Designing a nanobody against an ArsR-type helix-turn-helix domain

An asparagine, flanked by leucines near the end of the chain, is the landmark of the site on our target, an HTH arsR-type domain-containing protein from the TACK group of archaea. The binder is a nanobody, numbered sequentially along its chain.

Target sequence: MSIQEVREKLKVYRALDNEIRLRILLTLSKESPLAFSDIVRRVGVEKGLLAYHIGVLKSVGLVECRYERHSSKLSKYWLTDKARKVLKELNLI

Starting design: QVQLVETGGGLVQPGGSLRLSCTASGFTSKPIIMTWYRQAPGKQRELVAVIITFIGLANYTDSVRGRFTISRDNTKNMVYLQMNSLKPEDTAVYYCNVIGNESWGQGTQVTVSS

In silico complex, binder last:
């Protein structure tokens, strides 16, 4: 494993080391995609805080967002293949 | 300075039991995901068990499922690995860690032989 690959893996692991981010990932592992409001309801945190943590997960490639052009409410979020692989490697799913 | 101290290893006959302990200190915030790994001579370090501390969810690699139990004392920042029905193939140095931590403790040797 190269030094660059180790650094990228550590970024992912540090993103996992947060209770809210873990709840988001585990929620999406059970049901993807979900709307932002569904994630808010299931994780149970304030919208701004959720948006921040989703942003962190997106930045390391663990969550994707797709905007649906017909409705401002229909951004959908799902667990990426990268996230499923990491969670399986750590036996978290 | 982060420190990981593993204890409880030893020599045991097949079918025996050992309880490993891990003290994790020097962290800025309480660790969320705690792990046990093991490394046999000439092999890569492999994940054995994981616990998500705030919900108590534990999981295991297939070779130890049903024989090993990971647990945590929430009041002491300690993680345990109860190892039952030990087999010679469980012989290894056992390491604990927390997710995202780059350093390792010295580990504790577990040797299973007749």
């Amino acid at each position: 494993m190269s030094i660059q690959e180790v650094r990228e893996k550590l970024k992912v692991y540090r993103a996992l080391d947060n209770e809210i981010r873990l709840r988001i990932l585990l929620t999406l592992s059970k049901e993807s995609p979900l709307a932002f409001s569904d994630i808010v309801r299931r994780v149970g945190v304030e919208k701004g805080l959720l948006a921040y943590h989703i942003g962190v997960l997106k930045s390391v490639g663990l969550v994707e967002c797709r905007y649906e052009r017909h409705s401002s409410k229909l951004s959908k979020y799902w667990l990426t293949d990268k996230a499923r692989k990491v969670l399986k490697e750590l036996n978290l799913i | 300075q982060v420190q990981l101290v593993e204890t409880g290893g030893g020599l045991v006959q097949p079918g025996g039991s050992l309880r490993l302990s891990c003290t994790a200190s020097g962290f800025t915030s309480k660790p969320i995901i705690m792990t046990w790994y093991r490394q046999a001579p000439g092999k890569q370090r492999e994940l054995v068990a994981v616990i998500i501390t705030f919900i108590g969810l534990a999981n295991y690699t297939d070779s130890v499922r049903g024989r090993f139990t990971i647990s945590r004392d929430n009041t002491k920042n300690m993680v345990y690995l109860q190892m039952n029905s030990l087999k010679p193939e469980d012989t290894a140095v056992y390491y604990c860690n927390v997710i995202g931590n780059e350093s390792w403790g010295q580990g504790t040797q577990v040797t299973v032989s007749s």

The structures are computed, and each change in binding reflects how favorably a mutant's interface is predicted, with nothing measured.

The landmark is the target's Asn91, which shares a terminal loop with Leu92 and follows the helical Leu90. The site also includes helices bearing Leu10, Tyr13, Arg14, Leu16, Glu19, Leu22 and Arg23, with Asp17 and Asn18 in the loop between them. Every edit is made in the binder, and each mutant is compared with the working design, the best so far.

Mutant 1. We change Ile99 to Glu in CDR3, where the isoleucine rests against the target's Tyr13, Asp17 and Leu90. The binder bearing this edit is predicted to underperform the working design. It cannot be placed reliably on the target, so its contacts are unknown. A carboxylate probably fits badly between greasy side chains and an acid.

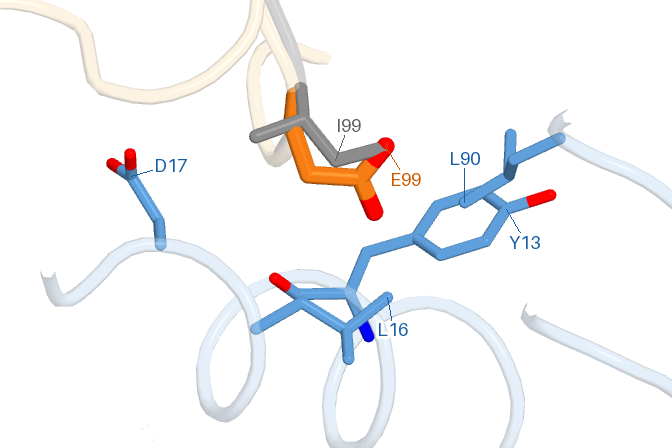
Ile99 to Glu, overlaid on the earlier pose near Tyr13, Asp17 and Leu90, with the old side chain gray, the new one orange and target residues blue. These views use one predicted model apiece and draw its polar contacts as dashes; the text goes by what most predictions agree on, which may be fewer bonds.

Mutant 2. Asn59 to Asp alters a CDR2 residue that lies against the target's Asn91 and hydrogen bonds to its backbone. When this edit is introduced, the modelled complex is weaker, and its geometry is uncertain. Aspartate keeps the shape of asparagine but cannot donate a hydrogen bond, which may be what that backbone needs.

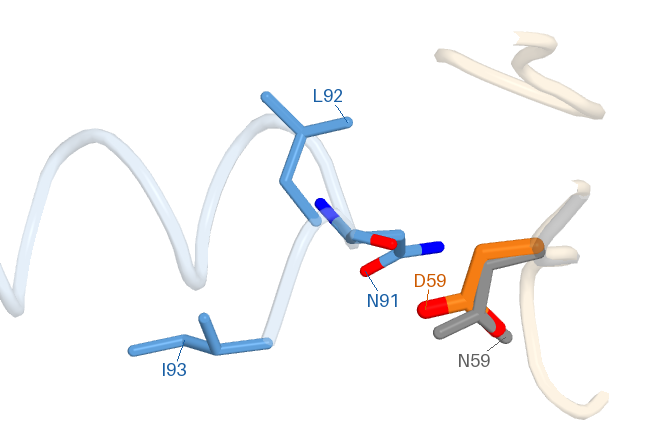
Asn59 to Asp, overlaid on the earlier pose beside the target's Asn91, Leu92 and Ile93.

Mutant 3. Leu57 to Glu replaces a CDR2 side chain that only grazes the target's Leu92. Next to the working design, this mutant is predicted to bind worse. No dependable arrangement emerges. Perhaps even the rim of the site needs a nonpolar residue here.

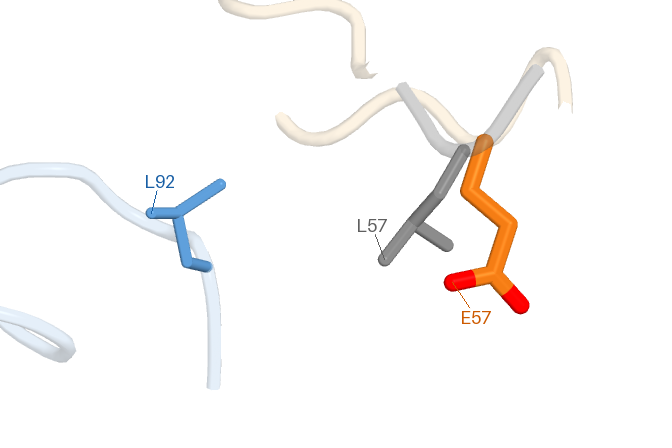
Leu57 to Glu, with the target's Leu92.

Mutant 4. Leu57 to Ser puts a small, neutral residue at that same glancing contact with the target's Leu92. In silico, it looks like a downgrade, again without a trustworthy pose. Charge alone therefore cannot explain both results. The leucine may shelter the neighboring hydrophobic contacts or support its own loop.

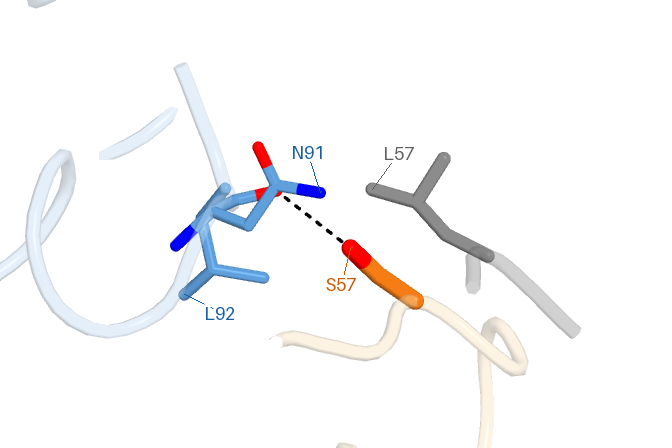
Leu57 to Ser, near the target's Asn91 and Leu92.

Mutant 5. Val50 to Lys edits a CDR2 residue that presses on the target's Leu92. With the lysine, the complex is predicted to form less readily, and the binder's position is unresolved. A long, charged side chain is likely hard to accommodate where a compact one meets a leucine.

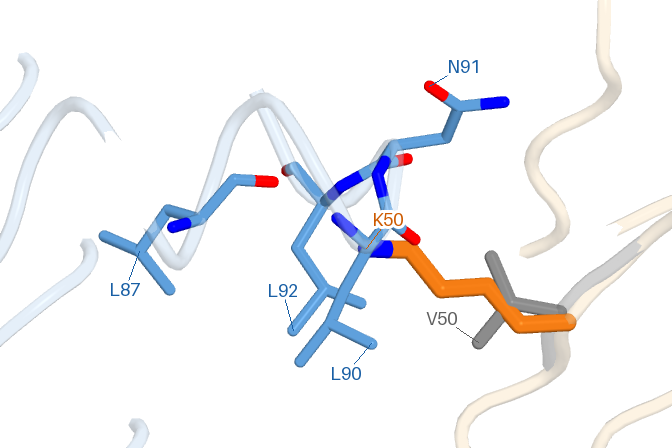
Val50 to Lys, overlaid on the earlier pose near the target's Leu87, Leu90, Asn91 and Leu92.

Mutant 6. Here Phe54 to Tyr accompanies Ile99 to Ala. Phe54, in CDR2, lies across the target's Glu19, Leu22 and Arg23, while Ile99 meets Tyr13, Asp17 and Leu90. Predicted affinity is compromised, and no convincing complex appears. Alanine gives up nonpolar surface and tyrosine adds a hydroxyl, but we cannot divide the blame.

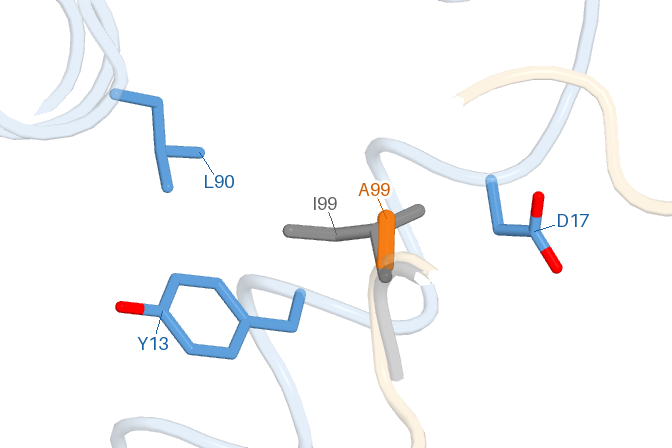
Ile99 to Ala, overlaid on the earlier pose with the target's Tyr13, Asp17 and Leu90.

Mutant 7. Phe54 to Trp enlarges the ring that sits on the target's Glu19, Leu22 and Arg23. The binder bearing this edit ranks below the working design in predicted binding, with its placement in doubt. Being aromatic seems insufficient, and the indole may be the wrong shape for this stretch of helix.

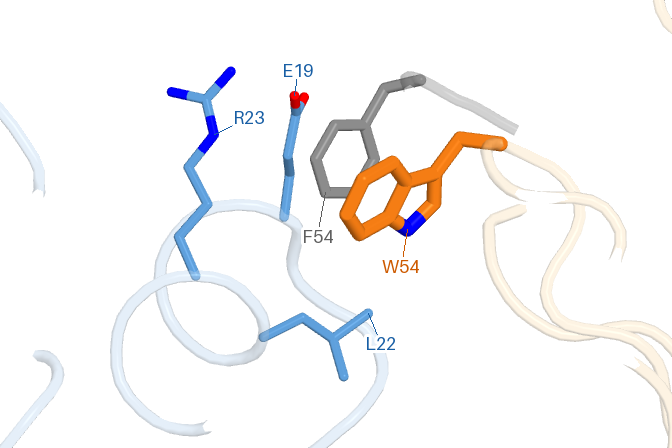
Phe54 to Trp, with the target's Glu19, Leu22 and Arg23.

Mutant 8. Ile32 to Arg is paired with Phe54 to Pro. Ile32, in CDR1, touches the target's Asp17, and Phe54 covers Glu19, Leu22 and Arg23. When both are introduced, the computed complex is weaker and has no well-defined pose. Arginine could in principle pair with Asp17, but its bulk, or proline's loss of the aromatic ring and constraint on the backbone, might outweigh that.

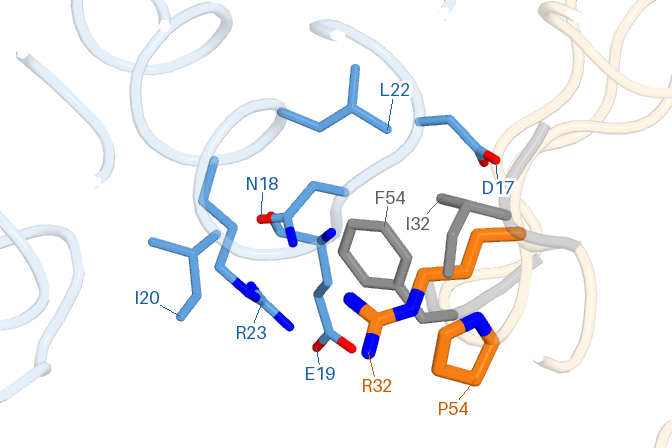
Ile32 to Arg and Phe54 to Pro, overlaid on the earlier pose near the target's Asp17, Asn18, Glu19, Leu22 and Arg23.

Mutant 9. Ile52 to Asn and Phe54 to Tyr both fall in CDR2, where Ile52 contacts the target's Leu92 and Phe54 contacts Glu19, Leu22 and Arg23. Next to the working design, this mutant is predicted to bind far worse. It finds no reliable seat. Both edits bring polar groups toward target leucines, a plausible cause, though neither is tested alone.

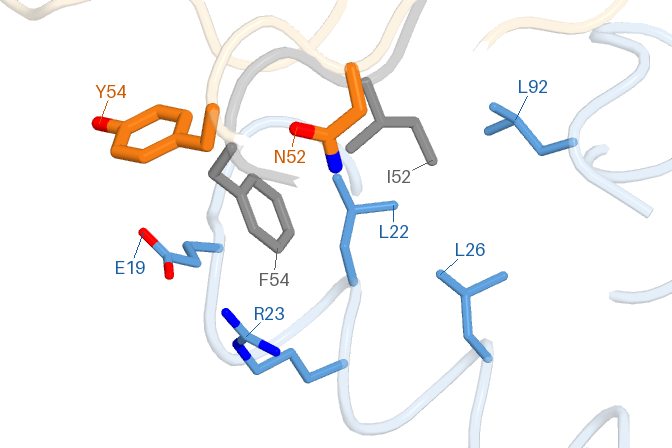
Ile52 to Asn and Phe54 to Tyr, overlaid on the earlier pose near the target's Glu19, Leu22, Arg23 and Leu92.

Mutant 10. Ile33 to Leu moves the branch point of a CDR1 side chain nestled against the target's Leu16 and Leu22. Computationally, this looks like a step down, and the docking is uncertain. Since size and greasiness hardly change, shape or backbone preference is the likely issue.

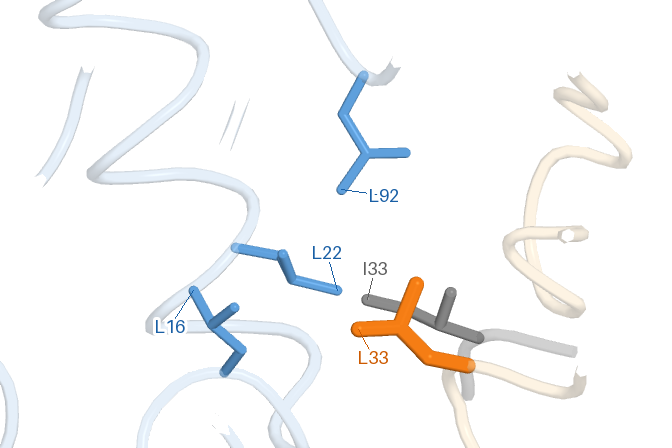
Ile33 to Leu, with the target's Leu16, Leu22 and Leu92.

Mutant 11. Phe54 to Met offers the target's Glu19, Leu22 and Arg23 a flexible chain in place of the ring. The complex is expected to form less readily, and no pose can be trusted. Taken with the tryptophan result, this suggests that the surface suits a flat ring of phenylalanine's size.

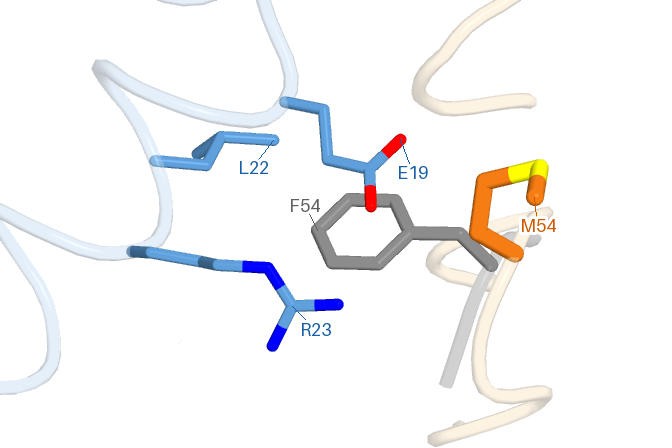
Phe54 to Met, overlaid on the earlier pose with the target's Glu19, Leu22 and Arg23.

Mutant 12. Phe54 to Tyr, at the contact with the target's Glu19, Leu22 and Arg23, now comes with Glu102 to Trp. Glu102, in CDR3, touches the target's Leu10 and forms a salt bridge with Arg14. Predicted affinity falls, leaving the interface undefined. Tyrosine at 54 has failed with each partner edit, which makes it suspect, but the bulky tryptophan could also contribute.

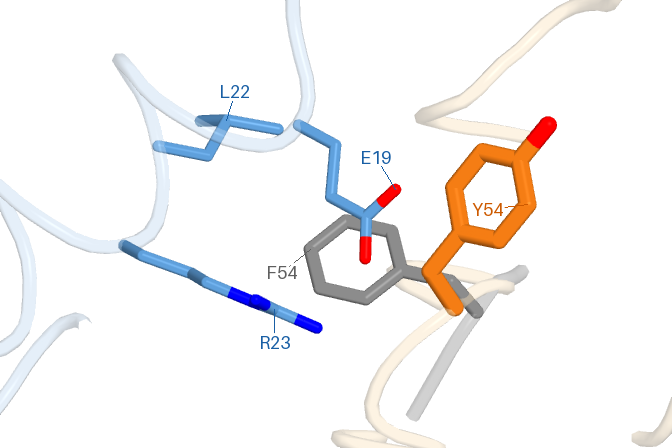
Phe54 to Tyr, with the target's Glu19, Leu22 and Arg23.

Mutant 13. Ile99 to Met and Glu102 to Ile rework CDR3, where Ile99 meets the target's Tyr13, Asp17 and Leu90, and Glu102 meets Leu10 and Arg14. The binder bearing both is predicted to trail the working design. Its contacts cannot be assigned with confidence. Methionine may fill isoleucine's space poorly, or position 102 may dislike a large nonpolar group.

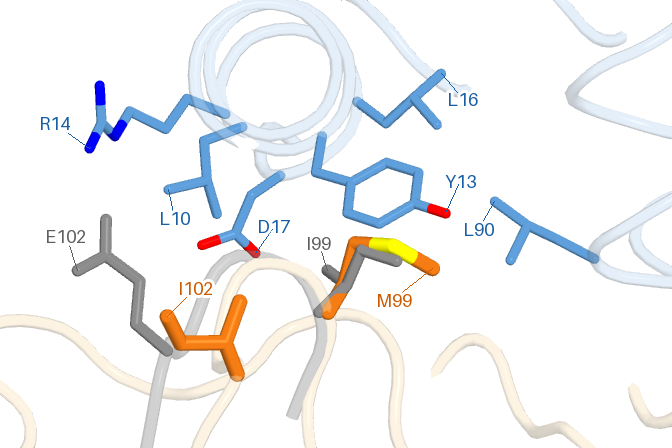
Ile99 to Met and Glu102 to Ile, near the target's Leu10, Tyr13, Arg14, Asp17 and Leu90.

Mutant 14. Ile32 to Val and Ile52 to Val each trim a carbon, from residues touching the target's Asp17 and Leu92 respectively. When they are introduced, the modelled complex is tighter, and this becomes the working design. Val32 contacts the target's Asp17 and Asn18, and its backbone hydrogen bonds to Asp17. Val52 now lies against Leu22. Smaller side chains that remain branched and nonpolar may let the loops settle closer, although the credit belongs to the pair.

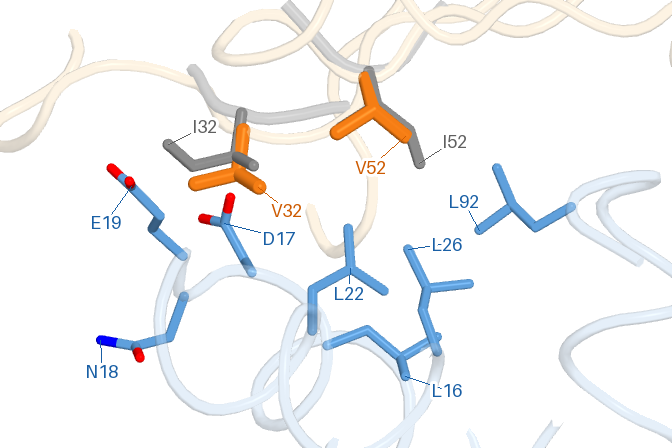
Ile32 to Val and Ile52 to Val, near the target's Asp17, Asn18, Leu22 and Leu92.

Mutant 15. Ser29 to Arg lengthens a CDR1 residue that has no consistent contact with the target. Next to the working design, this mutant is predicted to bind better, so we keep it. Arg29 just brushes the target's Asp17 and Asn18, while the Val32 backbone bond to Asp17 disappears. Attraction to the acidic Asp17 is a reasonable guess, but so light a contact does not establish it.

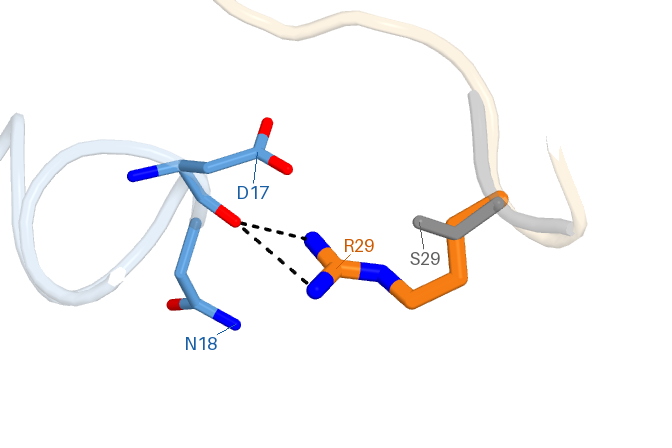
Ser29 to Arg, with the target's Asp17 and Asn18.

Mutant 16. Glu102 to Ser shortens the residue that touches the target's Leu10 and pairs with Arg14. In silico, it looks like an upgrade, and it is carried forward. Ser102 still meets Leu10. The salt bridge is gone, but the backbone of the binder's Gly100 now hydrogen bonds to Arg14. A small residue may let CDR3 approach differently, and the ion pair appears dispensable.

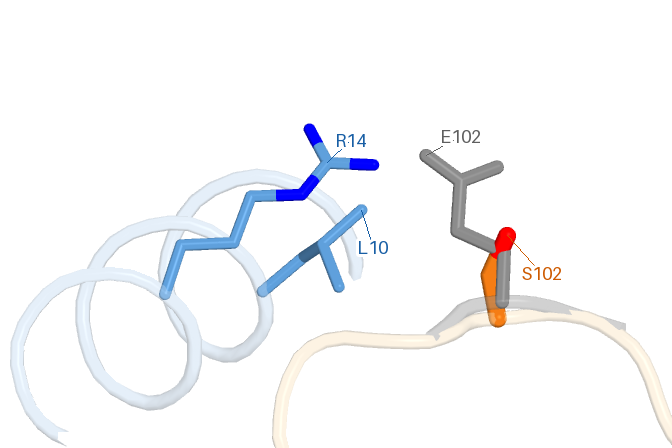
Glu102 to Ser, with the target's Leu10 and Arg14.

Mutant 17. Val32 to Thr swaps a methyl for a hydroxyl in a side chain that by now contacts the target's Asp17, Asn18, Glu19 and Leu22. The complex is predicted to form less readily, so valine stays. Thr32 hydrogen bonds to the backbone of Leu16 and to Asp17, which its own backbone also binds. The binder's Ile33 gains contact with Leu92, and Ile99 with Asp17, yet position 32 no longer reaches Glu19 or Leu22. The new bonds probably fail to repay the lost packing and the cost of stripping water from a hydroxyl.

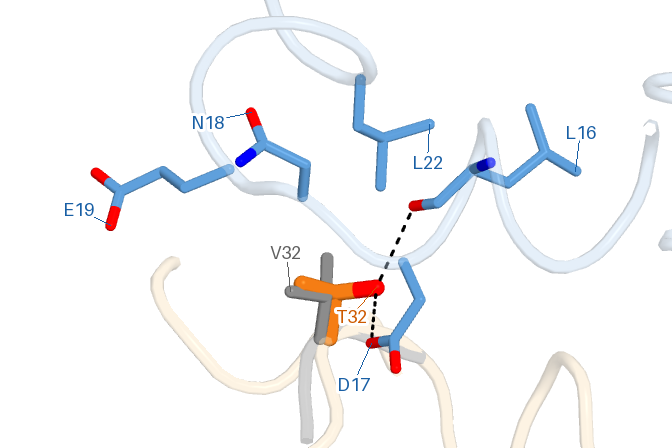
Val32 to Thr, with the target's Leu16, Asp17, Asn18, Glu19 and Leu22.

Mutant 18. Ile55 to Asp, in CDR2, comes with Asn101 to Thr, in CDR3. Ile55 skims the target's Arg23 and Leu26, and Asn101 has no lasting contact. Predicted affinity improves, and both edits enter the working design. Neither new residue touches the target steadily, and both the Gly100 bond to Arg14 and the Ser102 contact with Leu10 vanish. The contacts do not explain the gain, which might come from loop shape or from longer-range attraction between Asp55 and Arg23.

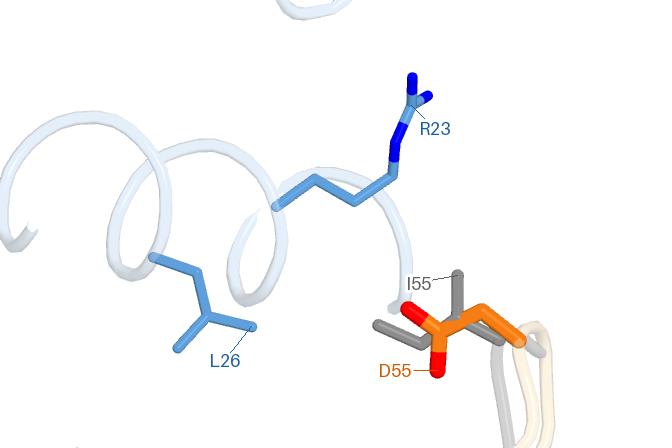
Ile55 to Asp, near the target's Arg23 and Leu26.

Mutant 19. Ser102 to Glu restores the original residue at a position now out of steady contact with the target. The binder bearing this edit is predicted to perform like the working design, which keeps its serine. Glu102 touches the target's Leu10 without remaking the salt bridge. The backbones of the binder's Val32 and Ile33 gain hydrogen bonds to Asp17, and Ile33 gains contact with Leu16, but Val32 loses Leu22. These shifts may cancel, and serine's earlier advantage seems to depend on its surroundings.

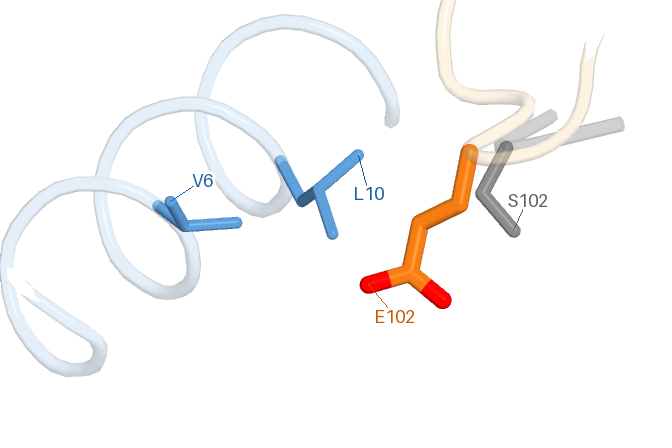
Ser102 to Glu, with the target's Val6 and Leu10.

The best design overall is mutant 18, which carries Ser29 to Arg, Ile32 to Val, Ile52 to Val, Ile55 to Asp, Asn101 to Thr and Glu102 to Ser. It is predicted to bind far better than the starting design, with a confidently modelled interface.

Final design: QVQLVETGGGLVQPGGSLRLSCTASGFTRKPVIMTWYRQAPGKQRELVAVIVTFDGLANYTDSVRGRFTISRDNTKNMVYLQMNSLKPEDTAVYYCNVIGTSSWGQGTQVTVSS

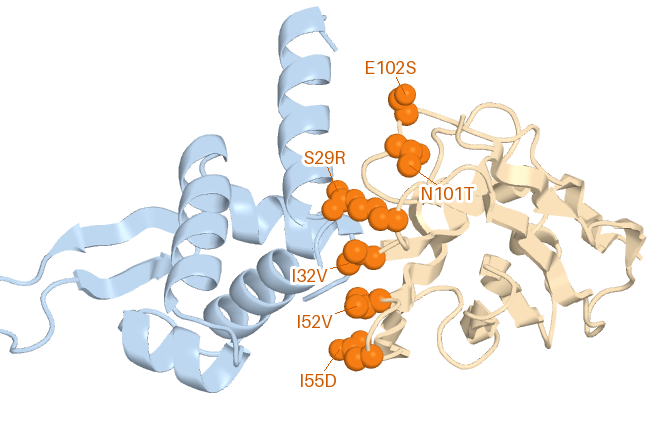
The whole final complex, with the target pale blue, the binder pale orange and the side chains that differ from the start as orange spheres.

What does this target want? The predictions favor closely fitted nonpolar side chains over its leucines. In the binder, Val32, Ile33, Val52 and Phe54 converge on the target's Leu22, with Phe54 also covering Glu19 and Arg23. Ile33 and Val50 meet Leu92, the framework's Leu47 meets Leu90 and Asn91, and Ile99 lies against Tyr13, Leu16 and Leu90. Leucine is also preferred at 57, despite its marginal contact.

Polar groups are favored at particular spots. The target's Asn91 takes hydrogen bonds from the binder's Asn59 side chain and Tyr60 backbone. Arg29 forms a salt bridge with the target's Asp17 in the final model, though it also sits near the like-charged Arg21. Asp55 and Thr101 are favored as a pair, and position 102 then accepts serine or glutamate.

The predictions argue against charge at binder positions 50, 57, 59 and 99, against a hydroxyl at 32, and against reshaping Ile33 or Phe54, even conservatively. Above all, they favor preserving the nonpolar fit around the target's Leu22 and Leu92 over trading it for extra hydrogen bonds.